The target is a DUF4154 domain-containing protein from Thermaceae.

Target sequence: MRGGLRQWGALLAALAALAPGSLPARAQAPLPLGGDFRPHAQVLGREEEVQRFVAYRTQSLLLVGSTPPFGGLERLLAGKSLTVVTGEADRGALAWLQGARYSLRLLPGRVRGGFLLADDRYLIARQQERWLLLDHPPTVVAIKQQLLLALQGAGR

Starting binder sequence: SKRKKRILKKIKKLDKKLRKFGKNNSSGKILRAILKFYLGEYHRRERERERDERLSEREKEREREADEAELEAIVNILEAILDLKEEKKKRR

Backbone model:
């Protein structure tokens, strides 16, 4: 059980090295870890379960890729913000969001994805005919920061 | 299981790519740290499950499937992030 805390510390320390000026002196020092920072994952068997979670439990959405992990996401955006990070070559694949209000961030080429980050806490991904819902803020923040770094390099 | 075997093969390939990318790029080291974290959690849960005398075989199988789903999703996401970072590197 204790190995997860050390590995999590390595993850947090690695995150601390990424953002110039957002952490003291870009130190590689480990961030403090509580014993409560374990990932919690659920595998949801019905699409309506993930739709209800997004509809009622989330506010700020970031879609990576051009394909949503579940159908009907475009109808759940009332009262929410959506940012899409995808590839320049994937722009046409966003037709399903026609008429929706969202922020678009483009990277060169294609972005293979179709997963959703929410509220710097949740990750939602499709697993065949099921849906992974991961609740782990440090992982979500790490992934988001890697996307932001890639966008900075692309001039966006 | 066959799914576990497939996932571990993907992890081996991904780890090799991340090591190469990370030699000259701190993002590769970060992505590799995430991979190692979730692989470590997977093995830790596997060991704990093997020792837990309170779980039925059906409960153990259910937990195994959820752990495999988590690990595979992380691997697929890290592959996607690496792919987009490799495209950026080639262009500039």
């Amino acid at each position: 059980m204790r190995g997860g805390l050390r590995q999590w510390g390595a993850l947090l320390a690695a995150l601390a090295a990424l953002a110039p000026g957002s952490l003291p002196a870009r130190a590689q020092a480990p961030l403090p870890l509580g014993g409560d920072f374990r990932p919690h994952a659920q595998v949801l068997g019905r699409e309506e379960e993930v739709q209800r979670f997004v509809a009622y439990r989330t506010q700020s959405l970031l879609l990576v890729g051009s394909t949503p992990p579940f159908g009907g996401l475009e109808r759940l955006l009332a009262g929410k913000s959506l940012t899409v990070v995808t590839g320049e070559a994937d722009r046409g694949a966003l037709a399903w969001l026609q008429g929706a209000r969202y922020s678009l961030r483009l990277l060169p080429g294609r972005v293979r994805g179709g997963f959703l980050l929410a509220d710097d806490r949740y990750l939602i991904a499709r697993q065949q005919e099921r849906w992974l819902l991961l609740d782990h803020p440090p992982t979500v923040v790490a992934i988001k920061q890697q996307l932001l770094l890639a966008l900075q390099g692309a001039g966006r | 299981s066959k799914r576990k075997k497939r996932i571990l093969k993907k992890i081996k390939k991904l780890d090799k790519k991340l090591r190469k990318f990370g030699k000259n790029n701190s993002s590769g080291k970060i992505l590799r740290a995430i991979l190692k974290f979730y692989l470590g959690e997977y093995h830790r849960r596997e060991r704990e499950r093997e020792r837990d005398e309170r779980l039925s075989e059906r409960e153990k199988e259910r937990e195994r499937e959820a752990d495999e789903a988590e690990l595979e999703a992380i691997v697929n996401i890290l592959e996607a992030i690496l792919d987009l970072k490799e495209e950026k590197k080639k262009r500039r």

Every structure here, and every verdict on whether a mutation helps, harms or leaves binding alone, is computed rather than measured.

## Trial 1: I34Y and I77L

Binder I34, on helix 2, grazes target A142, while I77, on helix 3, rests against target F115 and L123. What do I34Y and I77L do together?

Result: A large predicted loss, so the starting design remains the incumbent, the best design so far. The variant has no reliably modelled pose. Tyrosine may be too bulky, or leucine's different branching may fit the hydrophobic patch poorly, but the two effects cannot be separated.

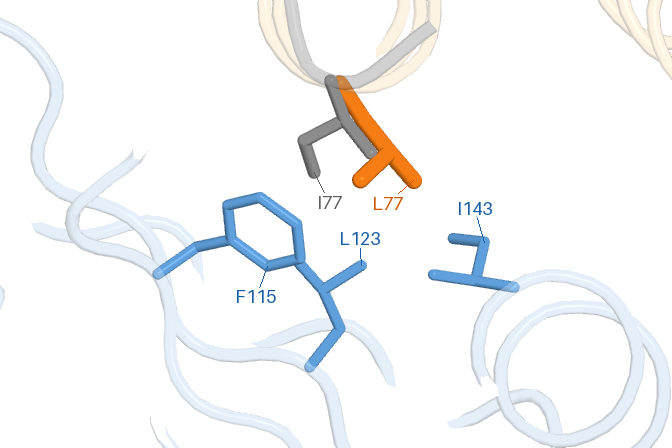
I77L is overlaid on the earlier pose near target F115, L123 and I143, with the old side chain gray, the new one orange and target residues blue. In every panel, a dashed line is a polar contact in that particular model; the text goes by what most predictions agree on, which may be fewer bonds.

## Trial 2: A69S

Binder A69, on helix 3, only brushes target Q127. What comes of adding a hydroxyl with A69S?

Result: The mutation is predicted to be strongly deleterious and is dropped. S69 makes a backbone hydrogen bond with target Q127, which does not explain the loss. One possibility is that serine supports the helix less well than alanine.

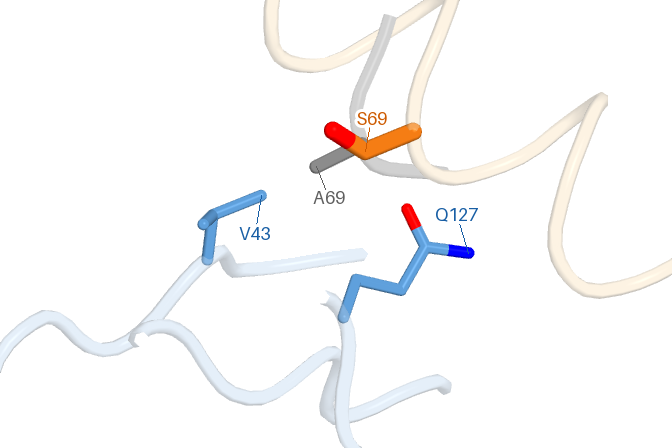
A69S is shown beside target V43 and Q127.

## Trial 3: I30W and I77F

Binder I30, on helix 2, just reaches target Q146, and I77 lies against target F115 and L123. How does the aromatic pair I30W and I77F fare?

Result: The pair brings a large predicted loss, and the incumbent stays. No dependable pose emerges. Either ring may need more room than the interface offers.

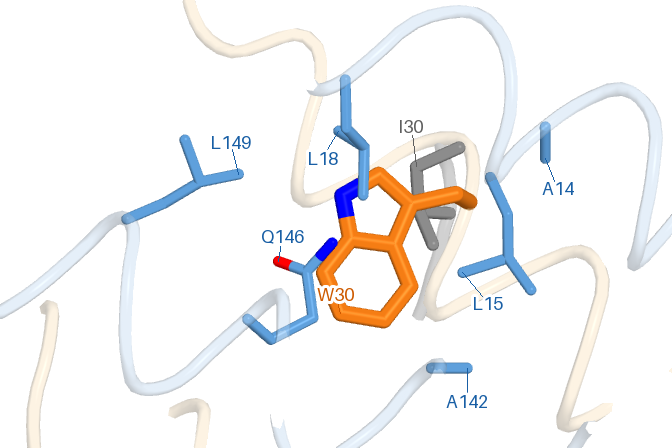
I30W is overlaid on the earlier pose near target A142, Q146 and L149.

## Trial 4: I81F

Binder I81, on helix 3, makes hydrophobic contact with target I143. What is the effect of I81F?

Result: I81F is predicted to be highly deleterious and is discarded. The binder can no longer be placed with certainty. Since phenylalanine is also hydrophobic, the likely trouble is the size and shape of its rigid ring.

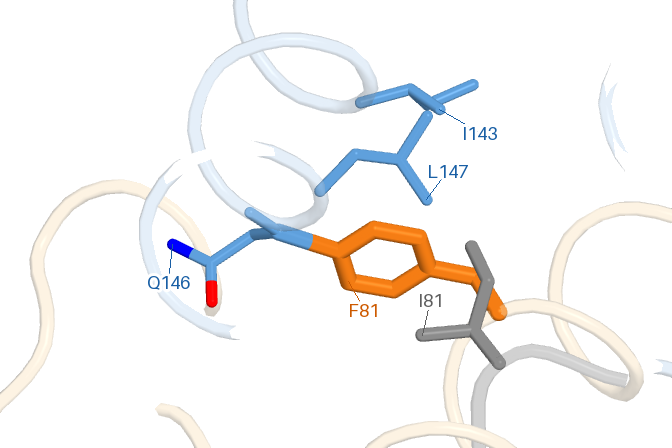
I81F is shown with target I143, Q146 and L147.

## Trial 5: I30V and E72D

Binder I30 has marginal contact with target Q146, as does E72, on helix 3, with target Q127. What happens when I30V and E72D trim a carbon from each?

Result: A predicted gain, and this variant becomes the incumbent. V30 settles against target Q146, while D72 still only skims Q127. Elsewhere, binder E41 meets target P39, and binder E65 forms a salt bridge with target R130. Shorter side chains may let the helices seat better, though neither mutation can take the credit alone.

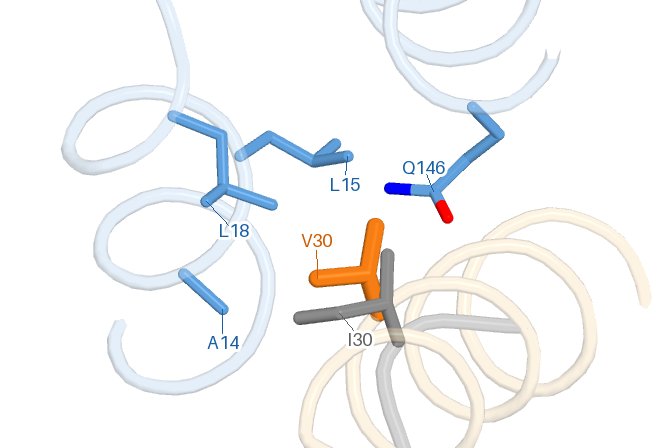
I30V is shown with target A14, L15, L18 and Q146.

## Trial 6: A66M and A80Q

On binder helix 3, A66 lightly touches target V43 and A80 sits against target R112. What follows from lengthening both with A66M and A80Q?

Result: The combination is predicted to be deleterious and is not kept. M66 contacts target V43, and Q80 contacts target R112 and F115. Binder D72 and N76 gain hydrogen bonds to target Q127, and binder A73 meets target L132. These additions leave the loss unexplained: more contact need not mean a better design.

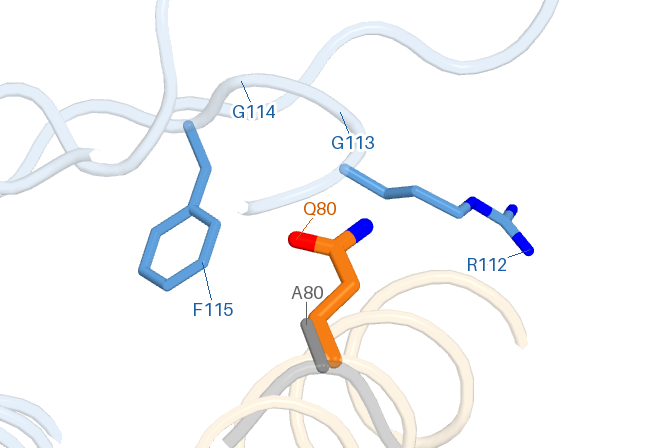
A80Q is shown beside target R112, G113, G114 and F115.

## Trial 7: A73F and L84P

Also on helix 3, binder A73 lies against target Q127, and L84 against target L107 and V111. How do A73F and L84P affect the design?

Result: The predicted loss is large, leaving the incumbent in place. There is no trustworthy pose to inspect. Proline lacks the backbone hydrogen that a helix uses for bonding and may distort helix 3, while phenylalanine may crowd a site that fits alanine.

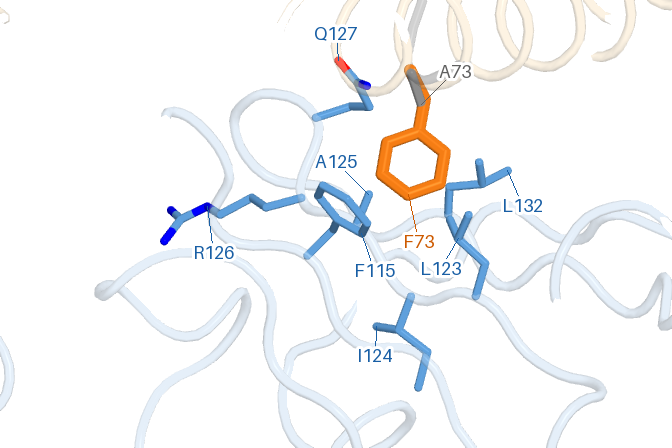
A73F is overlaid on the earlier pose among target F115, L123, A125, Q127 and L132.

## Trial 8: F37V and I81T

Binder F37, on helix 2, leans on target P39 and H136, and I81 on target I143. What do the smaller side chains of F37V and I81T bring?

Result: They are predicted to be strongly deleterious, and both are dropped. The modelled complex has no settled arrangement. Valine removes an aromatic face and threonine puts a hydroxyl at a hydrophobic contact, so lost nonpolar packing at either site is a plausible cause.

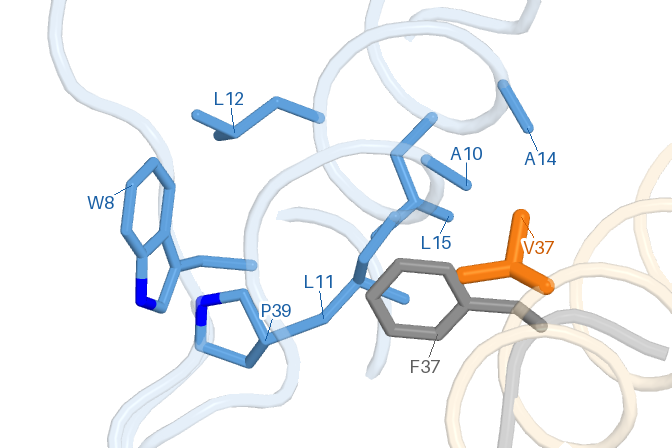
F37V is shown with target W8, L11, L15 and P39.

## Trial 9: D72N and I77W

In the incumbent, binder D72 grazes target Q127, and I77 nestles among target F115, L123 and I143. What if D72N removes a charge while I77W adds a double ring?

Result: A large predicted loss, so neither is retained. No credible pose is found. Tryptophan may overfill the hydrophobic site. Leucine, phenylalanine and tryptophan at binder position 77 all accompany large losses, which suggests a preference for isoleucine, although each comes with a second mutation.

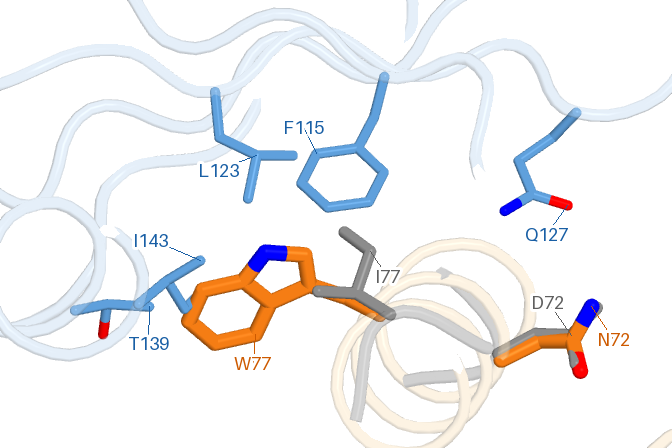
I77W and D72N are overlaid on the earlier pose near target F115, L123, Q127 and I143.

## Trial 10: A66D

Binder A66 makes only glancing contact with target V43. How does a short acidic side chain, through A66D, perform here?

Result: A66D is predicted to be beneficial and joins the incumbent. D66 rests on target V43 and forms a salt bridge with target R130, which binder E65 gives up. Binder F37 and E41 also reach target Q7, and binder Y38 reaches target L134. A compact polar residue probably suits this spot because it can touch the valine while staying compatible with the nearby arginine.

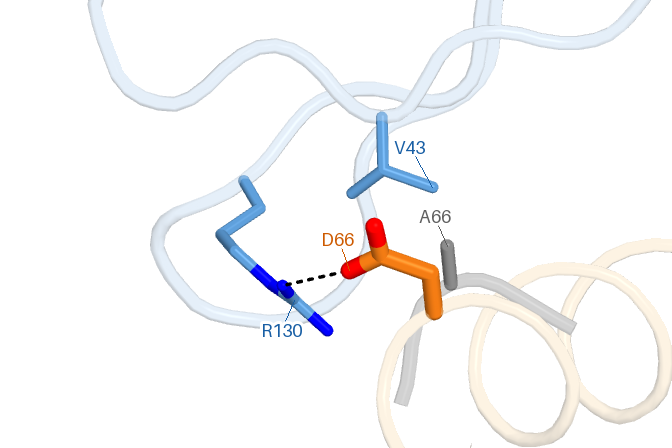
A66D is shown with target V43 and R130.

## Trial 11: D66N

Binder D66 now touches target V43 and pairs with target R130. What does D66N, similar in shape but uncharged, change?

Result: The mutation is predicted to be neutral, and the incumbent keeps D66. N66 holds the V43 contact without the salt bridge. Binder E41 loses its backbone hydrogen bond to target Q7, and binder D72 its packing against target Q127. The charge therefore seems dispensable, with size and polarity the likelier source of the advantage over alanine.

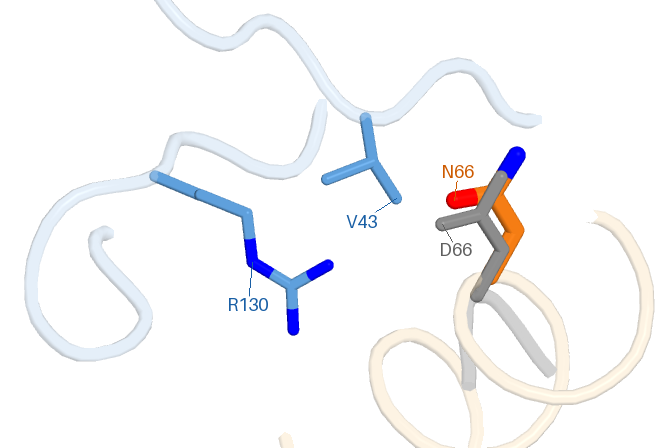
D66N is shown with target V43 and R130.

## Trial 12: R45K and K89L

Binder R45, on helix 2, brushes target P39, while K89, on helix 3, has no lasting target contact. What is the outcome of R45K with K89L?

Result: The pair yields a predicted gain, and both are carried forward. Neither K45 nor L89 consistently touches the target, so contacts do not account for it. An effect within the binder is possible, such as less charge repulsion at the lysine-rich end of helix 3.

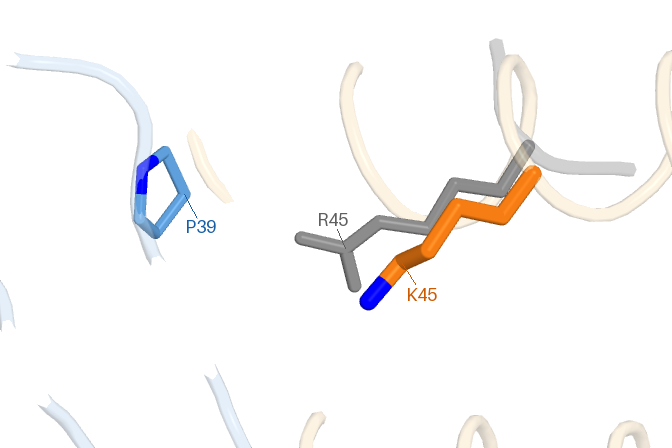
R45K is shown near target P39.

## Trial 13: A80T and K85H

Binder A80 now only skims target R112. Further along helix 3, K85 lies against target Q146 and hydrogen bonds to its side chain and backbone. Where do A80T and K85H lead?

Result: Predicted binding is about unchanged, so the incumbent stands. T80 meets target F115, and H85 keeps the hydrogen bonds to Q146 while resting on target L149 and A150. Binder L31 gains contact with Q146, binder K88 shifts its hydrogen bond from the backbone of A150 to that of L149, and binder D83 loses a salt bridge with target R112. These exchanges may roughly cancel.

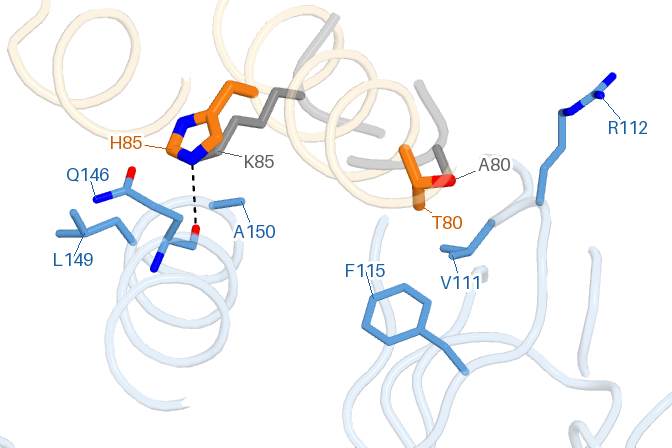
K85H and A80T are shown with target R112, F115, Q146, L149 and A150.

## Trial 14: F37L and I81Y

Binder F37 contacts target P39 and H136, and I81 now contacts target F115 as well as I143. What happens when F37L removes one ring and I81Y introduces another?

Result: A large predicted loss rules out the pair. The binder's placement becomes uncertain. Tyrosine may crowd position 81, as phenylalanine seems to, and the missing ring at position 37 could also contribute.

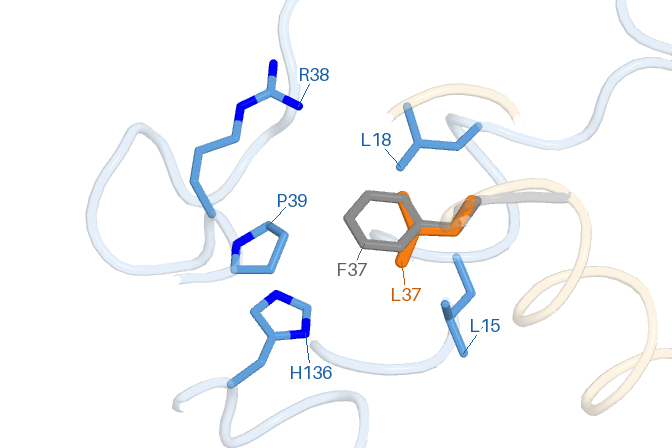
F37L is overlaid on the earlier pose near target R38, P39 and H136.

## Trial 15: L84I

Binder L84 sits against target L107 and V111. How does the design respond when L84I moves the side chain's branch point?

Result: L84I is predicted to be neutral, and leucine stays. I84 touches the same target residues, suggesting that this patch accepts either shape of a similarly sized aliphatic side chain.

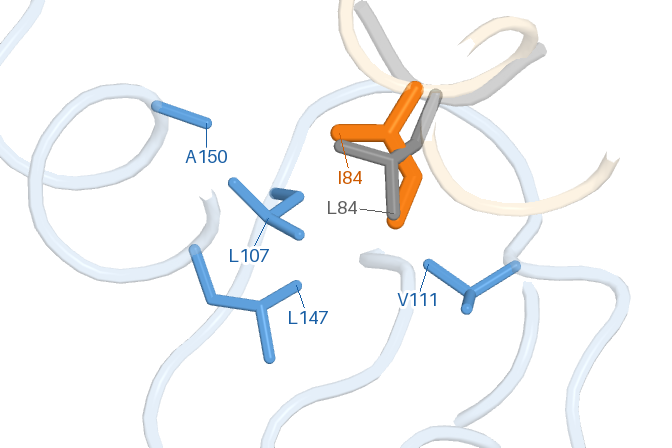
L84I is shown with target L107, V111, L147 and A150.

## Trial 16: E41L and R92Y

Binder E41, on helix 2, rests against target P39, while the terminal R92 has no stable target partner. What do E41L and R92Y do?

Result: Neither a gain nor a loss is predicted, and the incumbent is retained. L41 still contacts P39, Y92 just reaches target A154, and binder A69 meets target V43. The carbon atoms of either glutamate or leucine can apparently serve against the proline.

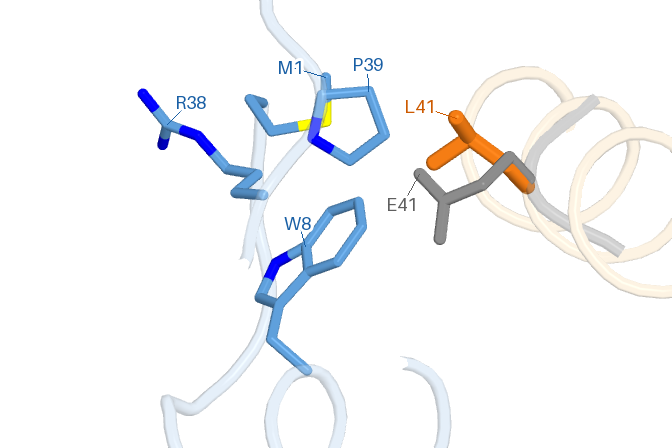
E41L is shown with target M1, W8, R38 and P39.

## Which design comes out best?

The incumbent from trial 12 is best overall. It carries I30V, R45K, A66D, E72D and K89L, which together give a large predicted gain over the start and a confidently modelled interface.

Final binder sequence: SKRKKRILKKIKKLDKKLRKFGKNNSSGKVLRAILKFYLGEYHRKERERERDERLSEREKEREREDDEAELDAIVNILEAILDLKEEKLKRR

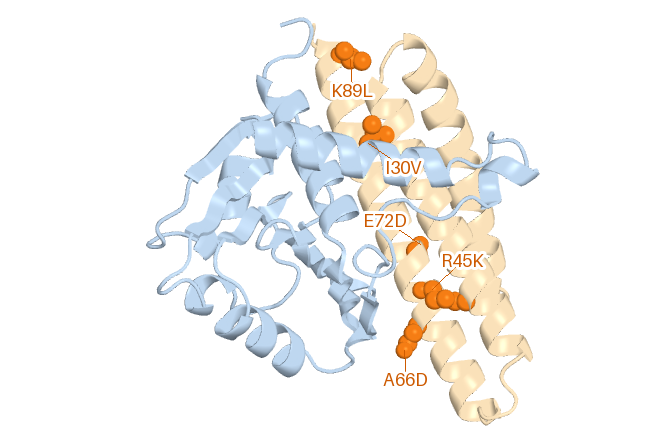
The whole final complex shows the target in pale blue and the binder in pale orange, with side chains that differ from the start as orange spheres.

## What does this target want from a binder?

The predictions favor an aliphatic stripe along binder helix 3: I77 against target F115 and L123, I81 against F115 and I143, and leucine or isoleucine at position 84 against L107 and V111. On helix 2, the best design keeps aromatic F37 and Y38 around target P39, with Y38 hydrogen bonding to target H136 and T139, although Y38 is never varied.

Around this core, the predictions favor compact side chains. Aspartate or asparagine suits binder position 66, beside target V43 and R130. Binder V30, at target Q146, and D72, hydrogen bonded to target Q127 in the final model, are favored as a pair. Lysine or histidine at binder position 85 can hydrogen bond to Q146. Binder K45 and L89 are also favored together, for reasons the contacts do not reveal.

The clearest mutations to avoid are I81F and A69S, each a large predicted loss alone. Paired mutations also caution against bulky rings at binder positions 30, 34 and 73, replacing I77 or F37, threonine or tyrosine at 81, proline at 84, and A66M combined with A80Q. Overall, the predictions favor preserving the shape of the hydrophobic core and making modest adjustments at its edges.